# Interface substitutions in a minibinder against an N-acetyltransferase domain-containing protein

Target, an N-acetyltransferase domain-containing protein: MSNITIQPATHDEIPTVVDFITKARADMFPFLDQSSSDQMAQKELDIFKDRYLDHPQGAFLTACSDGRLIATIGYVAYDGRFSHITLEPENVVEILRLYVEPEWRRAGLASKLLDTLVETARKSSVKQLYLHTHPFLPNAIDFWRRKGFSIITVDEDPVWQTTHMKRSLQD

Starting minibinder, 67 residues: DEYKEEDDEFYASELAEDAFDGLGSWLERNKGNKKLQIKKLDDIIEIYKKRRLYSFARFIERLKALL

Here is the predicted structure of the unmutated complex.
């Protein structure tokens, strides 16, 4: 790993982070039309400060090399939108926005970002980490399992097979 | 060697979900024209294969098989 700096995102960085995520989505999903992409970016801009930066159960980390943003990860307070899964009743956060630029992959950066995010969570009142992922995302389920996550359930939808995972921070 | 198994090519599932919701809507609007649906999905498959994103290509192939 060269000289990579992992830091909490600042309020001034919000436009840069949203642009990074938007470009990442467009690159990975070339069939996404511009109108949808613009709408997603505006929604992210509207909620970023309150959900990630100014919320006691929010956090967002950036990784930079030579001043250039190369990877992200964050968490927000879990909103309980998946009523069919059972989680601890309080202090659950949902991990979102993990992305590493292709040229920086296969060097352990995602693992380092997650470890740093977990340290952030332990310093706050967070007791449980939640996320969902899918079998079609390369290495995703295996990665999360190696990082101590376990599967809660897999949705029966034959297309998405949404895989809900959790990790307790209570050692 | 183990860092290959920790490849960061996966990323947050919600990014994929948003993009594929749009594709699903397009497929529904064209439900009566299977030839057009297949061509659209084949074009996407070729993009992913050219980029060597084979797990995404296989997912689109699974969607095509469900038409």
């Amino acid at each position: 790993m060269s000289n990579i700096t992992i830091q909490p995102a600042t309020h001034d960085e919000i436009p840069t982070v949203v642009d990074f995520i938007t470009k990442a989505r467009a690159d990975m999903f070339p069939f996404l039309d511009q109108s949808s992409s613009d709408q997603m970016a505006q929604k992210e801009l509207d909620i970023f400060k309150d959900r990630y930066l100014d919320h006691p159960q929010g956090a967002f980390l950036t990784a930079c090399s030579d001043g250039r943003l190369i990877a992200t990860i964050g968490y927000v307070a879990y909103d309980g939108r998946f009523s069919h899964i059972t989680l601890e009743p309080e202090n659950v956060v949902e991990i979102l926005r993990l992305y590493v630029e292709p040229e920086w992959r296969r060097a352990g950066l995602a693992s380092k970002l997650l470890d740093t995010l977990v340290e952030t969570a332990r310093k706050s009142s967070v007791k449980q980490l939640y996320l969902h992922t899918h079998p079609f995302l390369p290495n995703a389920i295996d990665f999360w399992r190696r990082k101590g996550f376990s599967i809660i359930t897999v949705d029966e939808d034959p297309v998405w097979q949404t895989t809900h995972m959790k990790r307790s921070l209570q050692d | 060697d183990e860092y290959k198994e920790e490849d960061d090519e996966f990323y947050a599932s919600e990014l994929a979900e948003d993009a594929f919701d749009g594709l699903g809507s397009w497929l529904e609007r064209n439900k009566g024209n299977k030839k057009l649906q297949i061509k659209k999905l084949d074009d996407i498959i070729e993009i992913y294969k050219k980029r060597r994103l084979y797990s995404f290509a296989r997912f689109i192939e699974r969607l095509k098989a469900l038409l």

The site included two largely nonpolar patches on the target, one running from Met28 to Phe31 and the other formed by Phe136, Leu137, Pro138, Val159 and Trp160. The binder's three helices covered these patches. Its N-terminal loop and the start of helix 1 ran past target Arg97 and Leu98, and the loop also reached target Arg105 and Arg106.

All structures and binding effects described here were computed, not measured. Each variant was built on the working design, the best sequence up to that point, and its substitutions were carried forward only where stated.

## The N-terminal loop and the helical face

Predicted binding, given R51K, stayed about level. In binder helix 2, lysine kept the salt bridge to target Asp27 but lost arginine's hydrogen bond to that residue's backbone and its packing against target Pro30. A positive charge appeared to be sufficient here.

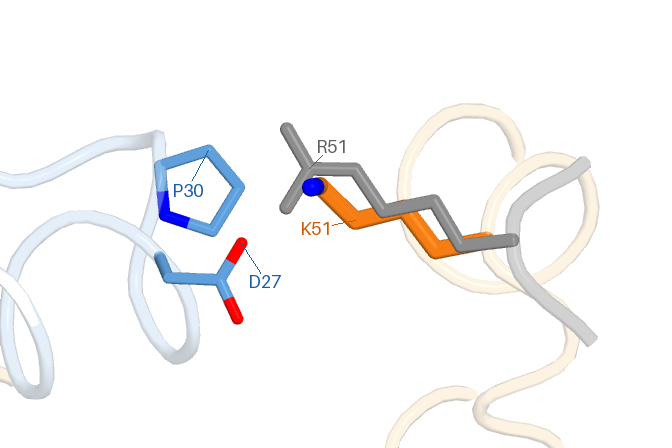
R51K beside target Asp27 and Pro30, with the old side chain in gray, the new one in orange and target residues in blue. The close-ups each come from a single predicted structure, whose polar contacts are dashed; the discussion ignores those that don't recur across predictions.

For F10I, modelled binding held. Phe10, in the binder's loop, had rested against target Leu98, Ala140 and Trp144, whereas isoleucine met target Ala140 and Phe143. Binder Ala12 lost its backbone hydrogen bond to target Leu98 while binder Tyr11 found new packing, suggesting that the loop could adjust around a smaller hydrophobic residue.

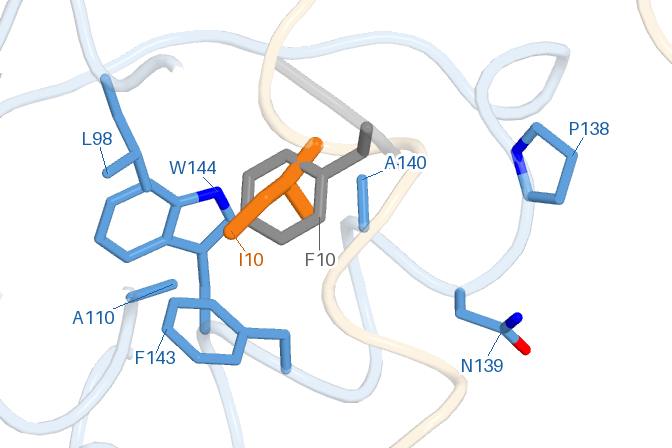
F10I with target Leu98, Ala140, Phe143 and Trp144.

The E6G+F10W+E14I substitutions compromised predicted affinity. Binder position 6 remained marginal, and Trp10 kept phenylalanine's partners while adding target Phe143. In helix 1, Ile14 still touched target Leu96 but lost glutamate's salt bridge and hydrogen bond to target Arg97. That loss was a plausible cause, although no substitution was tested alone.

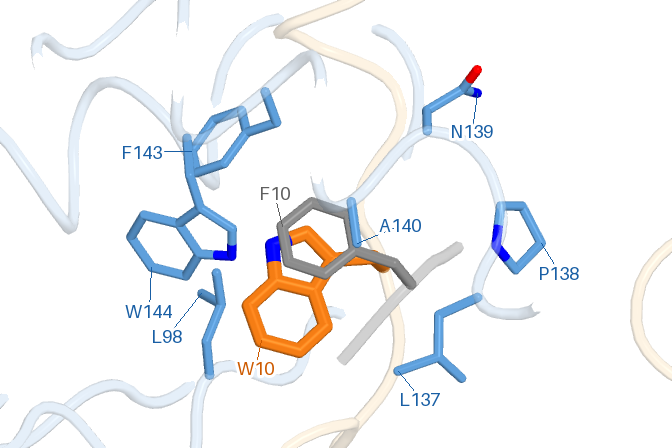
F10W with target Leu98, Ala140, Phe143 and Trp144.

When E6R+D18L+F56D was applied, association with the target was predicted to weaken greatly. The complex could not be modelled reliably, so the new contacts were unknown. Previously, binder Glu6 had been peripheral, Asp18 had touched target Met40, and Phe56 in helix 3 had spanned target Met28, Phe29, Phe136, Leu137 and Pro138. Placing a carboxylate in that nonpolar setting was the likeliest penalty, though it was not isolated.

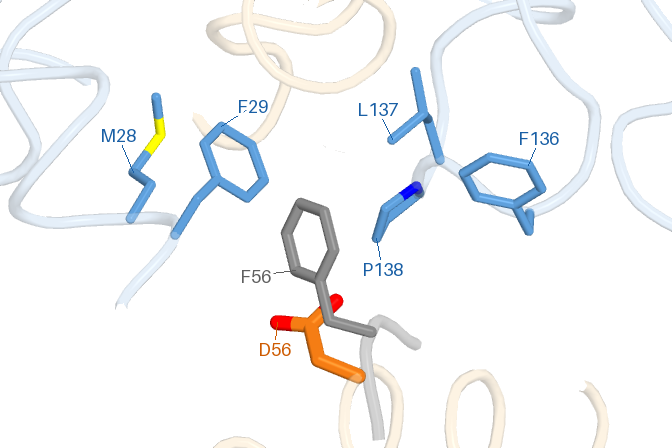
F56D with target Met28, Phe29, Phe136, Leu137 and Pro138.

With K4R+E5Q+E9D, the calculations indicated that binding would probably be little affected. In the binder's loop, position 4 still had no lasting partner, Gln5 only grazed target Arg106, and Asp9 exchanged a faint contact with target Arg105 for a hydrogen bond to target Asn139. These positions seemed tolerant of conservative polar changes.

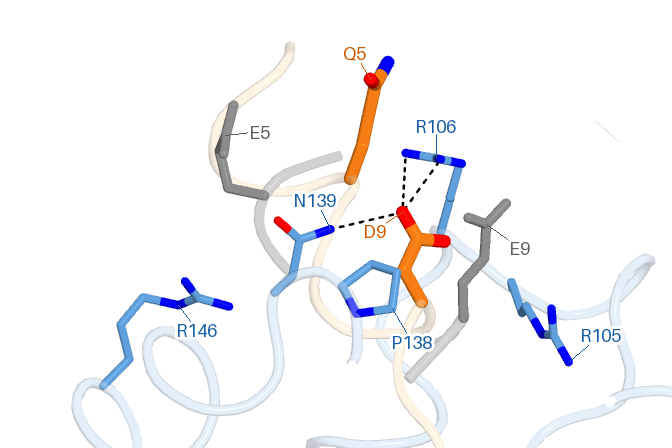
E9D and E5Q with target Arg105, Arg106 and Asn139.

Computed binding, given D8T+E9I+G24I, rose, and this variant became the working design. Binder Thr8 gave up aspartate's hydrogen bond to the target Ala110 backbone, Ile9 lay against target Arg105, and binder Asp7 gained a salt bridge to target Arg106. In helix 1, Ile24 reached target Trp160, where glycine had made no steady contact. Covering the indole with a residue better suited to a helix may have helped, but this variant could not apportion the credit.

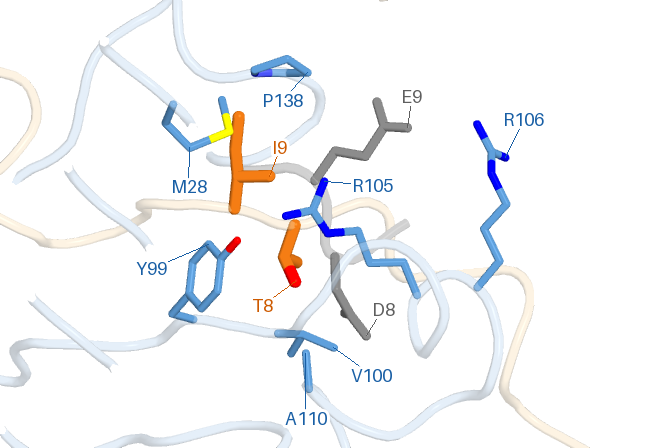
D8T and E9I with target Arg105, Arg106 and Ala110.

For F10M+S13Q+L23Y, predicted binding worsened. Binder Phe10 had by now settled against target Met28, whereas methionine lay against target Ala140 and Phe143. In helix 1, Gln13 replaced serine's slight contact with target His132 by a hydrogen bond to target Thr133 and nearby packing, and Tyr23 kept leucine's partner, target Phe31. The contacts did not identify the cause.

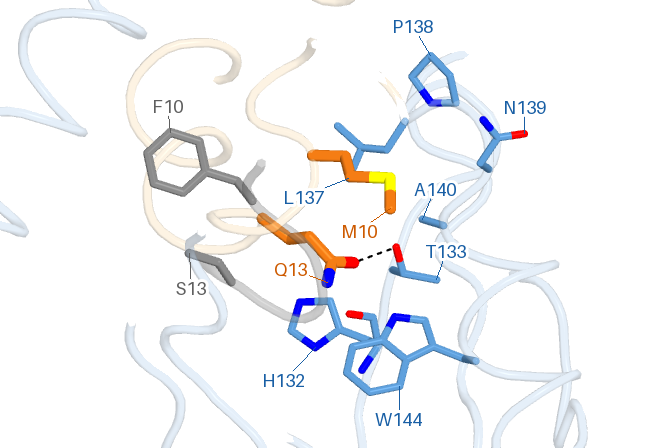
F10M and S13Q with target His132, Thr133, Leu137 and Ala140.

The I9Y substitution largely spared predicted affinity. Tyrosine gave up isoleucine's packing against target Arg105 and only brushed target Pro138. A salt bridge from binder Asp18 to target Arg25 and a hydrogen bond from binder Arg62 to target Pro158 also disappeared, without evident cost.

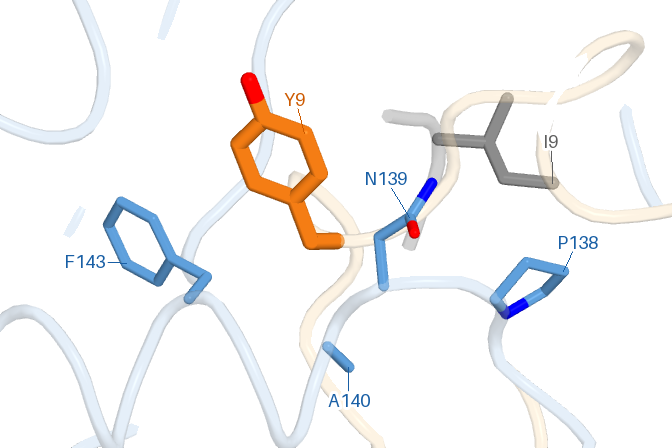
I9Y with target Pro138, Asn139, Ala140 and Phe143, with the old binder overlaid on the new pose.

## The rim and the surface around target Phe29 and Pro30

When I47E was applied, modelled binding persisted essentially unchanged. Ile47 in binder helix 2 had leaned on target Pro30, which glutamate scarcely reached, and binder Thr8 gained a hydrogen bond to target Asn139. Tolerance of a charge suggested that position 47 lay at the solvent-exposed rim.

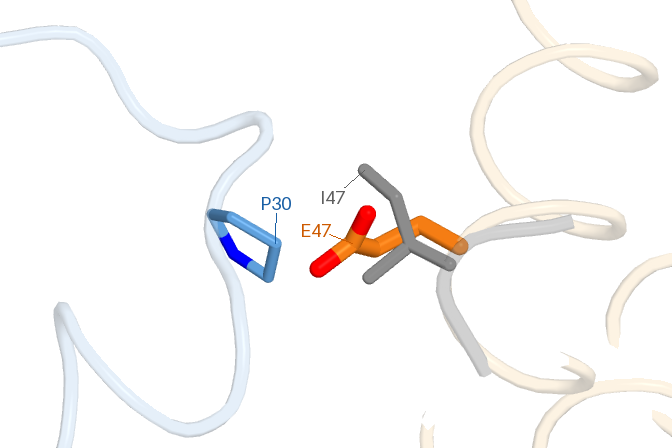
I47E beside target Pro30.

With E2L, binding was expected to remain much the same. Neither glutamate nor leucine engaged the target steadily from this position near the binder's N terminus, so the added hydrophobic surface apparently had nothing to cover.

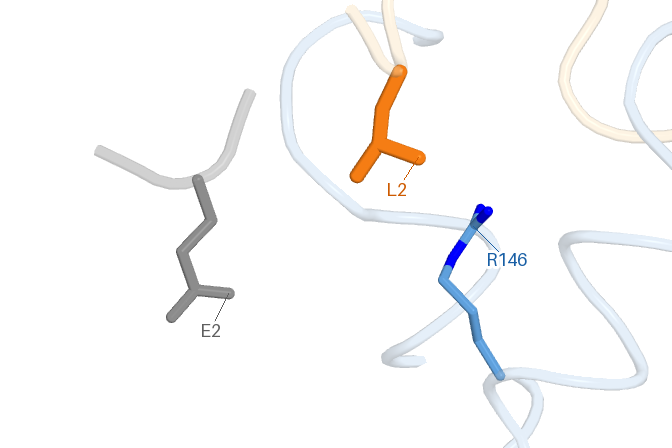
E2L with target Arg146, with the old binder overlaid on the new pose.

Predicted binding, given Y48I, dropped. Tyr48 in binder helix 2 had hydrogen-bonded to the backbone of target Met28 and rested on target Pro30. Isoleucine, shorter and without a hydroxyl, touched target Phe31 instead, and binder Phe56 lost contact with target Met28. Tyrosine's shape and polar tip probably both mattered.

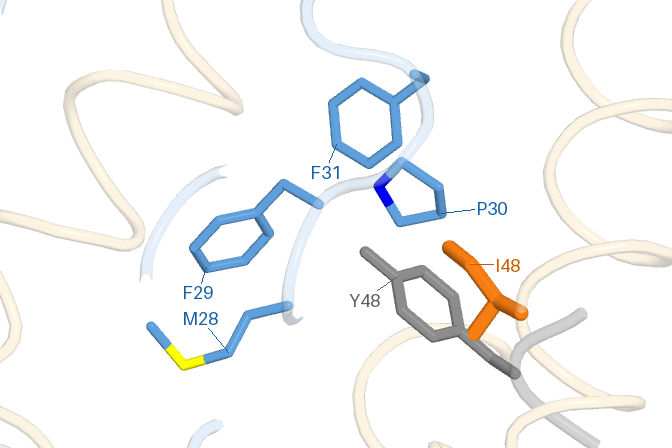
Y48I with target Met28, Phe29, Pro30 and Phe31.

For E6N, computed binding held. Binder Glu6 had only skimmed target Arg105 and Arg106, and asparagine remained just as loosely associated with the former. The salt bridge between binder Asp7 and target Arg106 was lost, which suggested that it contributed little.

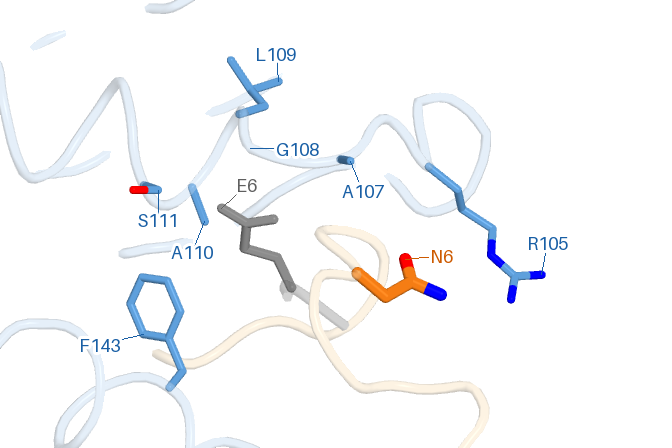
E6N with target Arg105 and Ala107 through Ser111.

The A16V substitution reduced predicted affinity. Ala16 in binder helix 1 had sat against target Phe29, and valine additionally reached target Phe136 and Trp160. However, binder Phe56 parted from target Met28, and binder Asp7 lost its salt bridge. The branched side chain may have crowded a closely fitted aromatic pocket, and valine also suits helices less well than alanine.

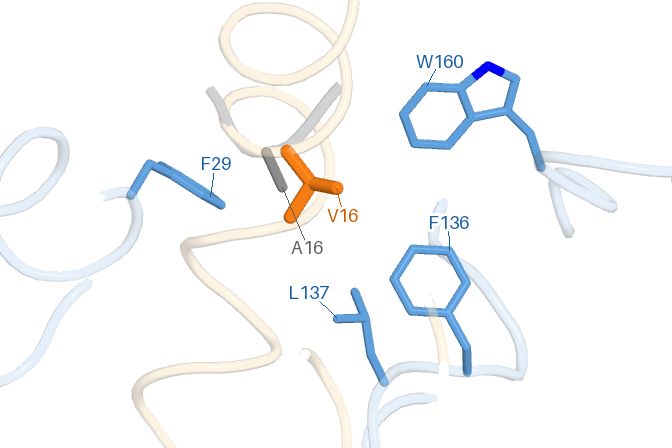
A16V with target Phe29, Phe136, Leu137 and Trp160.

When Y3D+T8E+E17K was applied, binding was predicted to stay about the same. Binder position 3 remained peripheral, while Glu8 gained a hydrogen bond to target Asn139. In helix 1, Lys17 stayed against target Trp160 but lost glutamate's hydrogen bonds to target His132 and His134. Gains, including packing of binder Ile9 on target Trp144, may have offset the losses.

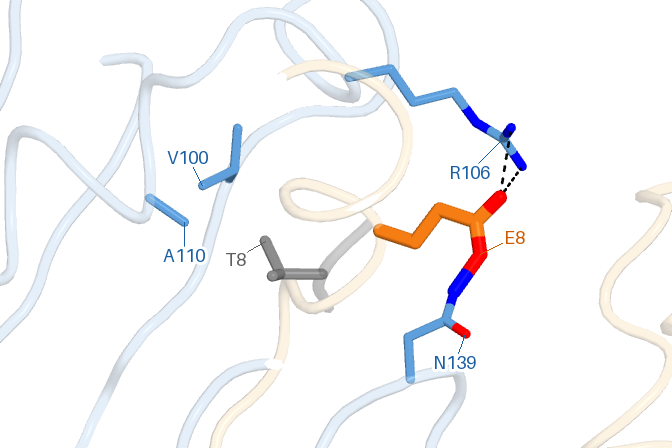
T8E with target Val100, Arg106, Ala110 and Asn139.

## Target Phe31 and the segment from Arg97 to Arg106

With Y11F, the calculations indicated that binding would probably be unaffected. Tyr11 in the binder's loop had made only glancing contacts, whereas phenylalanine nestled among target Met28, Phe29, Tyr99 and Leu137. The hydroxyl seemed dispensable, and the extra packing brought no clear benefit.

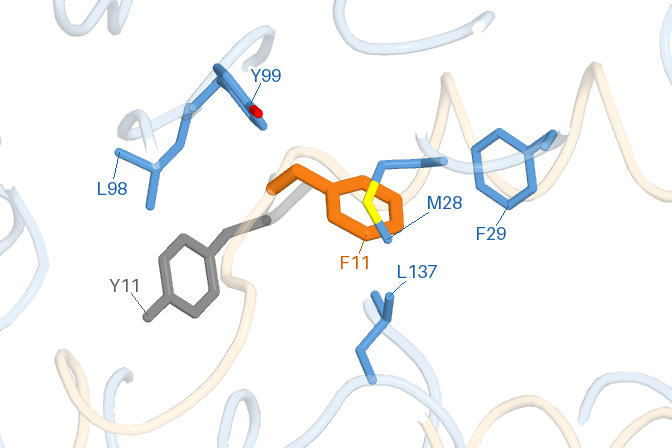
Y11F with target Met28, Phe29, Tyr99 and Leu137, with the old binder overlaid on the new pose.

Modelled binding, given I9E, rose, and this return to the starting residue entered the working design. Binder Glu9 still lay against target Arg105, but now hydrogen-bonded to it through its own backbone and also bonded to the backbone of target Arg106. A polar, acidic residue plausibly suited this arginine-rich loop. The result implied that the earlier gain had come from D8T, G24I or both.

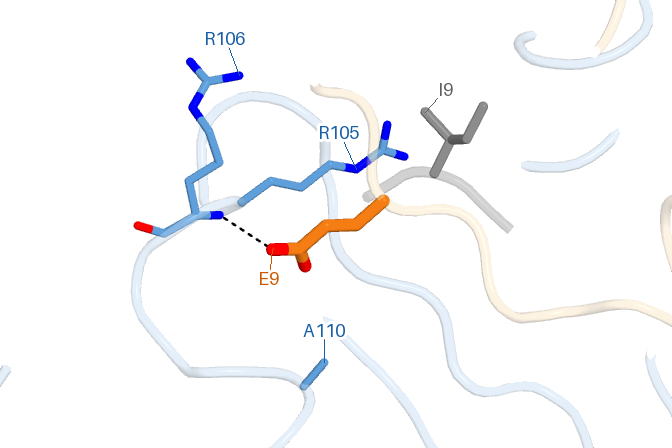
I9E with target Arg105, Arg106 and Ala110, with the old binder overlaid on the new pose.

For Y48W, predicted binding worsened sharply. Tryptophan preserved the hydrogen bond to target Met28 and the contact with target Phe31, but shifted from target Pro30 to Phe29. Binder Phe10 meanwhile left target Met28, Phe29 and Leu137. Together with Y48I, this suggested that position 48 depended on tyrosine's particular fit, for which a hydrogen bond alone was no substitute.

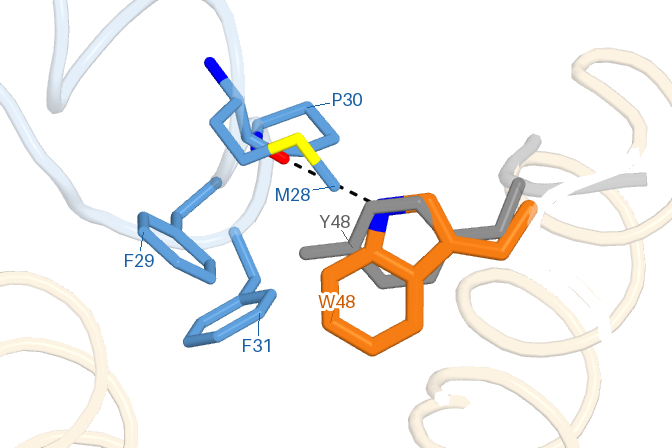
Y48W with target Met28, Phe29, Pro30 and Phe31.

The L23F substitution severely compromised computed affinity. Both side chains met target Phe31 from binder helix 1, while in the loop, binder Asp7 and Tyr11 lost contact with target Arg106 and Ala110, respectively. These changes did not explain so large a decline. A rigid ring may have fitted poorly here, consistent with the decline of the variant containing L23Y.

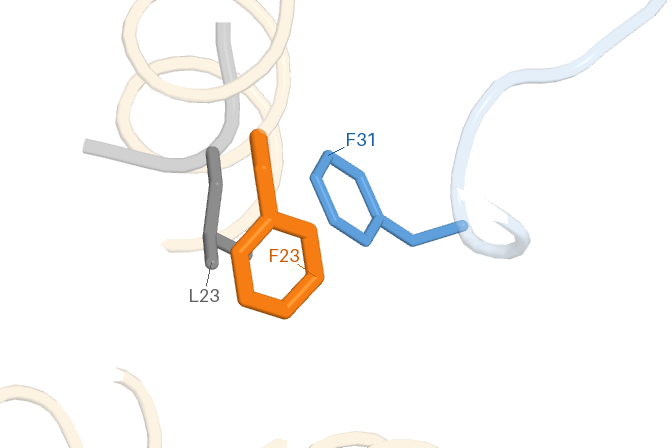
L23F beside target Phe31.

When A12D was applied, binding was predicted to strengthen, and the substitution joined the working design. Binder Ala12, just before helix 1, had made a backbone hydrogen bond with target Leu98. Aspartate instead engaged target Arg97 through a salt bridge, packing and a hydrogen bond to its backbone, and binder Glu9 gained backbone pairing with target Val100. The complementary charge probably helped to seat the loop along this segment.

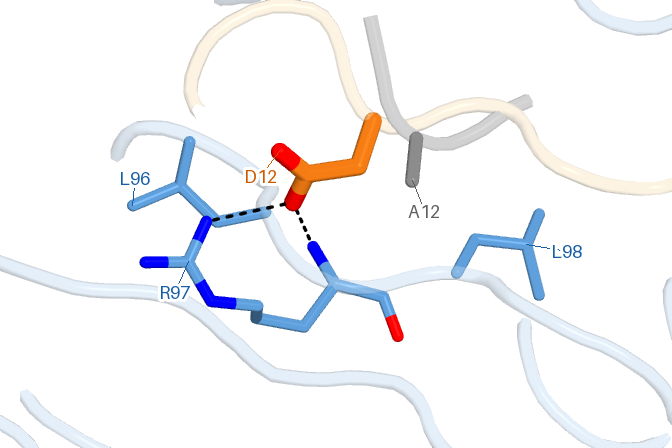
A12D with target Leu96, Arg97 and Leu98.

## The interface as a whole

The best design carried D8T+A12D+G24I relative to the start. Its predicted binding was far better, and its interface was modelled with confidence.

Final sequence: DEYKEEDTEFYDSELAEDAFDGLISWLERNKGNKKLQIKKLDDIIEIYKKRRLYSFARFIERLKALL

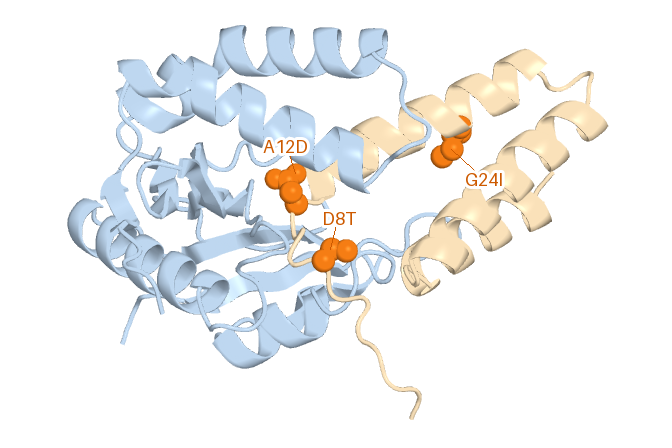
The final complex, with the target in pale blue, the binder in pale orange and the side chains changed by D8T+A12D+G24I as orange spheres.

The predictions favored a closely fitted hydrophobic face over target Phe29, Phe31, Phe136 and Trp160. On the binder, this meant aromatic rings at positions 20, 56 and 59, a small alanine at 16, leucine at 23 and probably isoleucine at 24, with Tyr48 reaching the backbone of target Met28. Beside this core, they favored acidic residues facing the target's arginines: binder Glu9 near target Arg105 and Arg106, and binder Asp12 and probably Glu14 at target Arg97. Binder positions 10 and 11 supplied adaptable hydrophobic packing, position 51 accepted arginine or lysine, and positions 2, 6 and 47 tolerated the single substitutions tried.

The predictions disfavored valine at binder position 16, an aromatic ring at 23, and either isoleucine or tryptophan at 48. Combined variants also argued, less directly, against a charge at 56 and against removing the acid at 14. At the core positions that already touched the target, preserving side-chain shape was favored over adding bulk.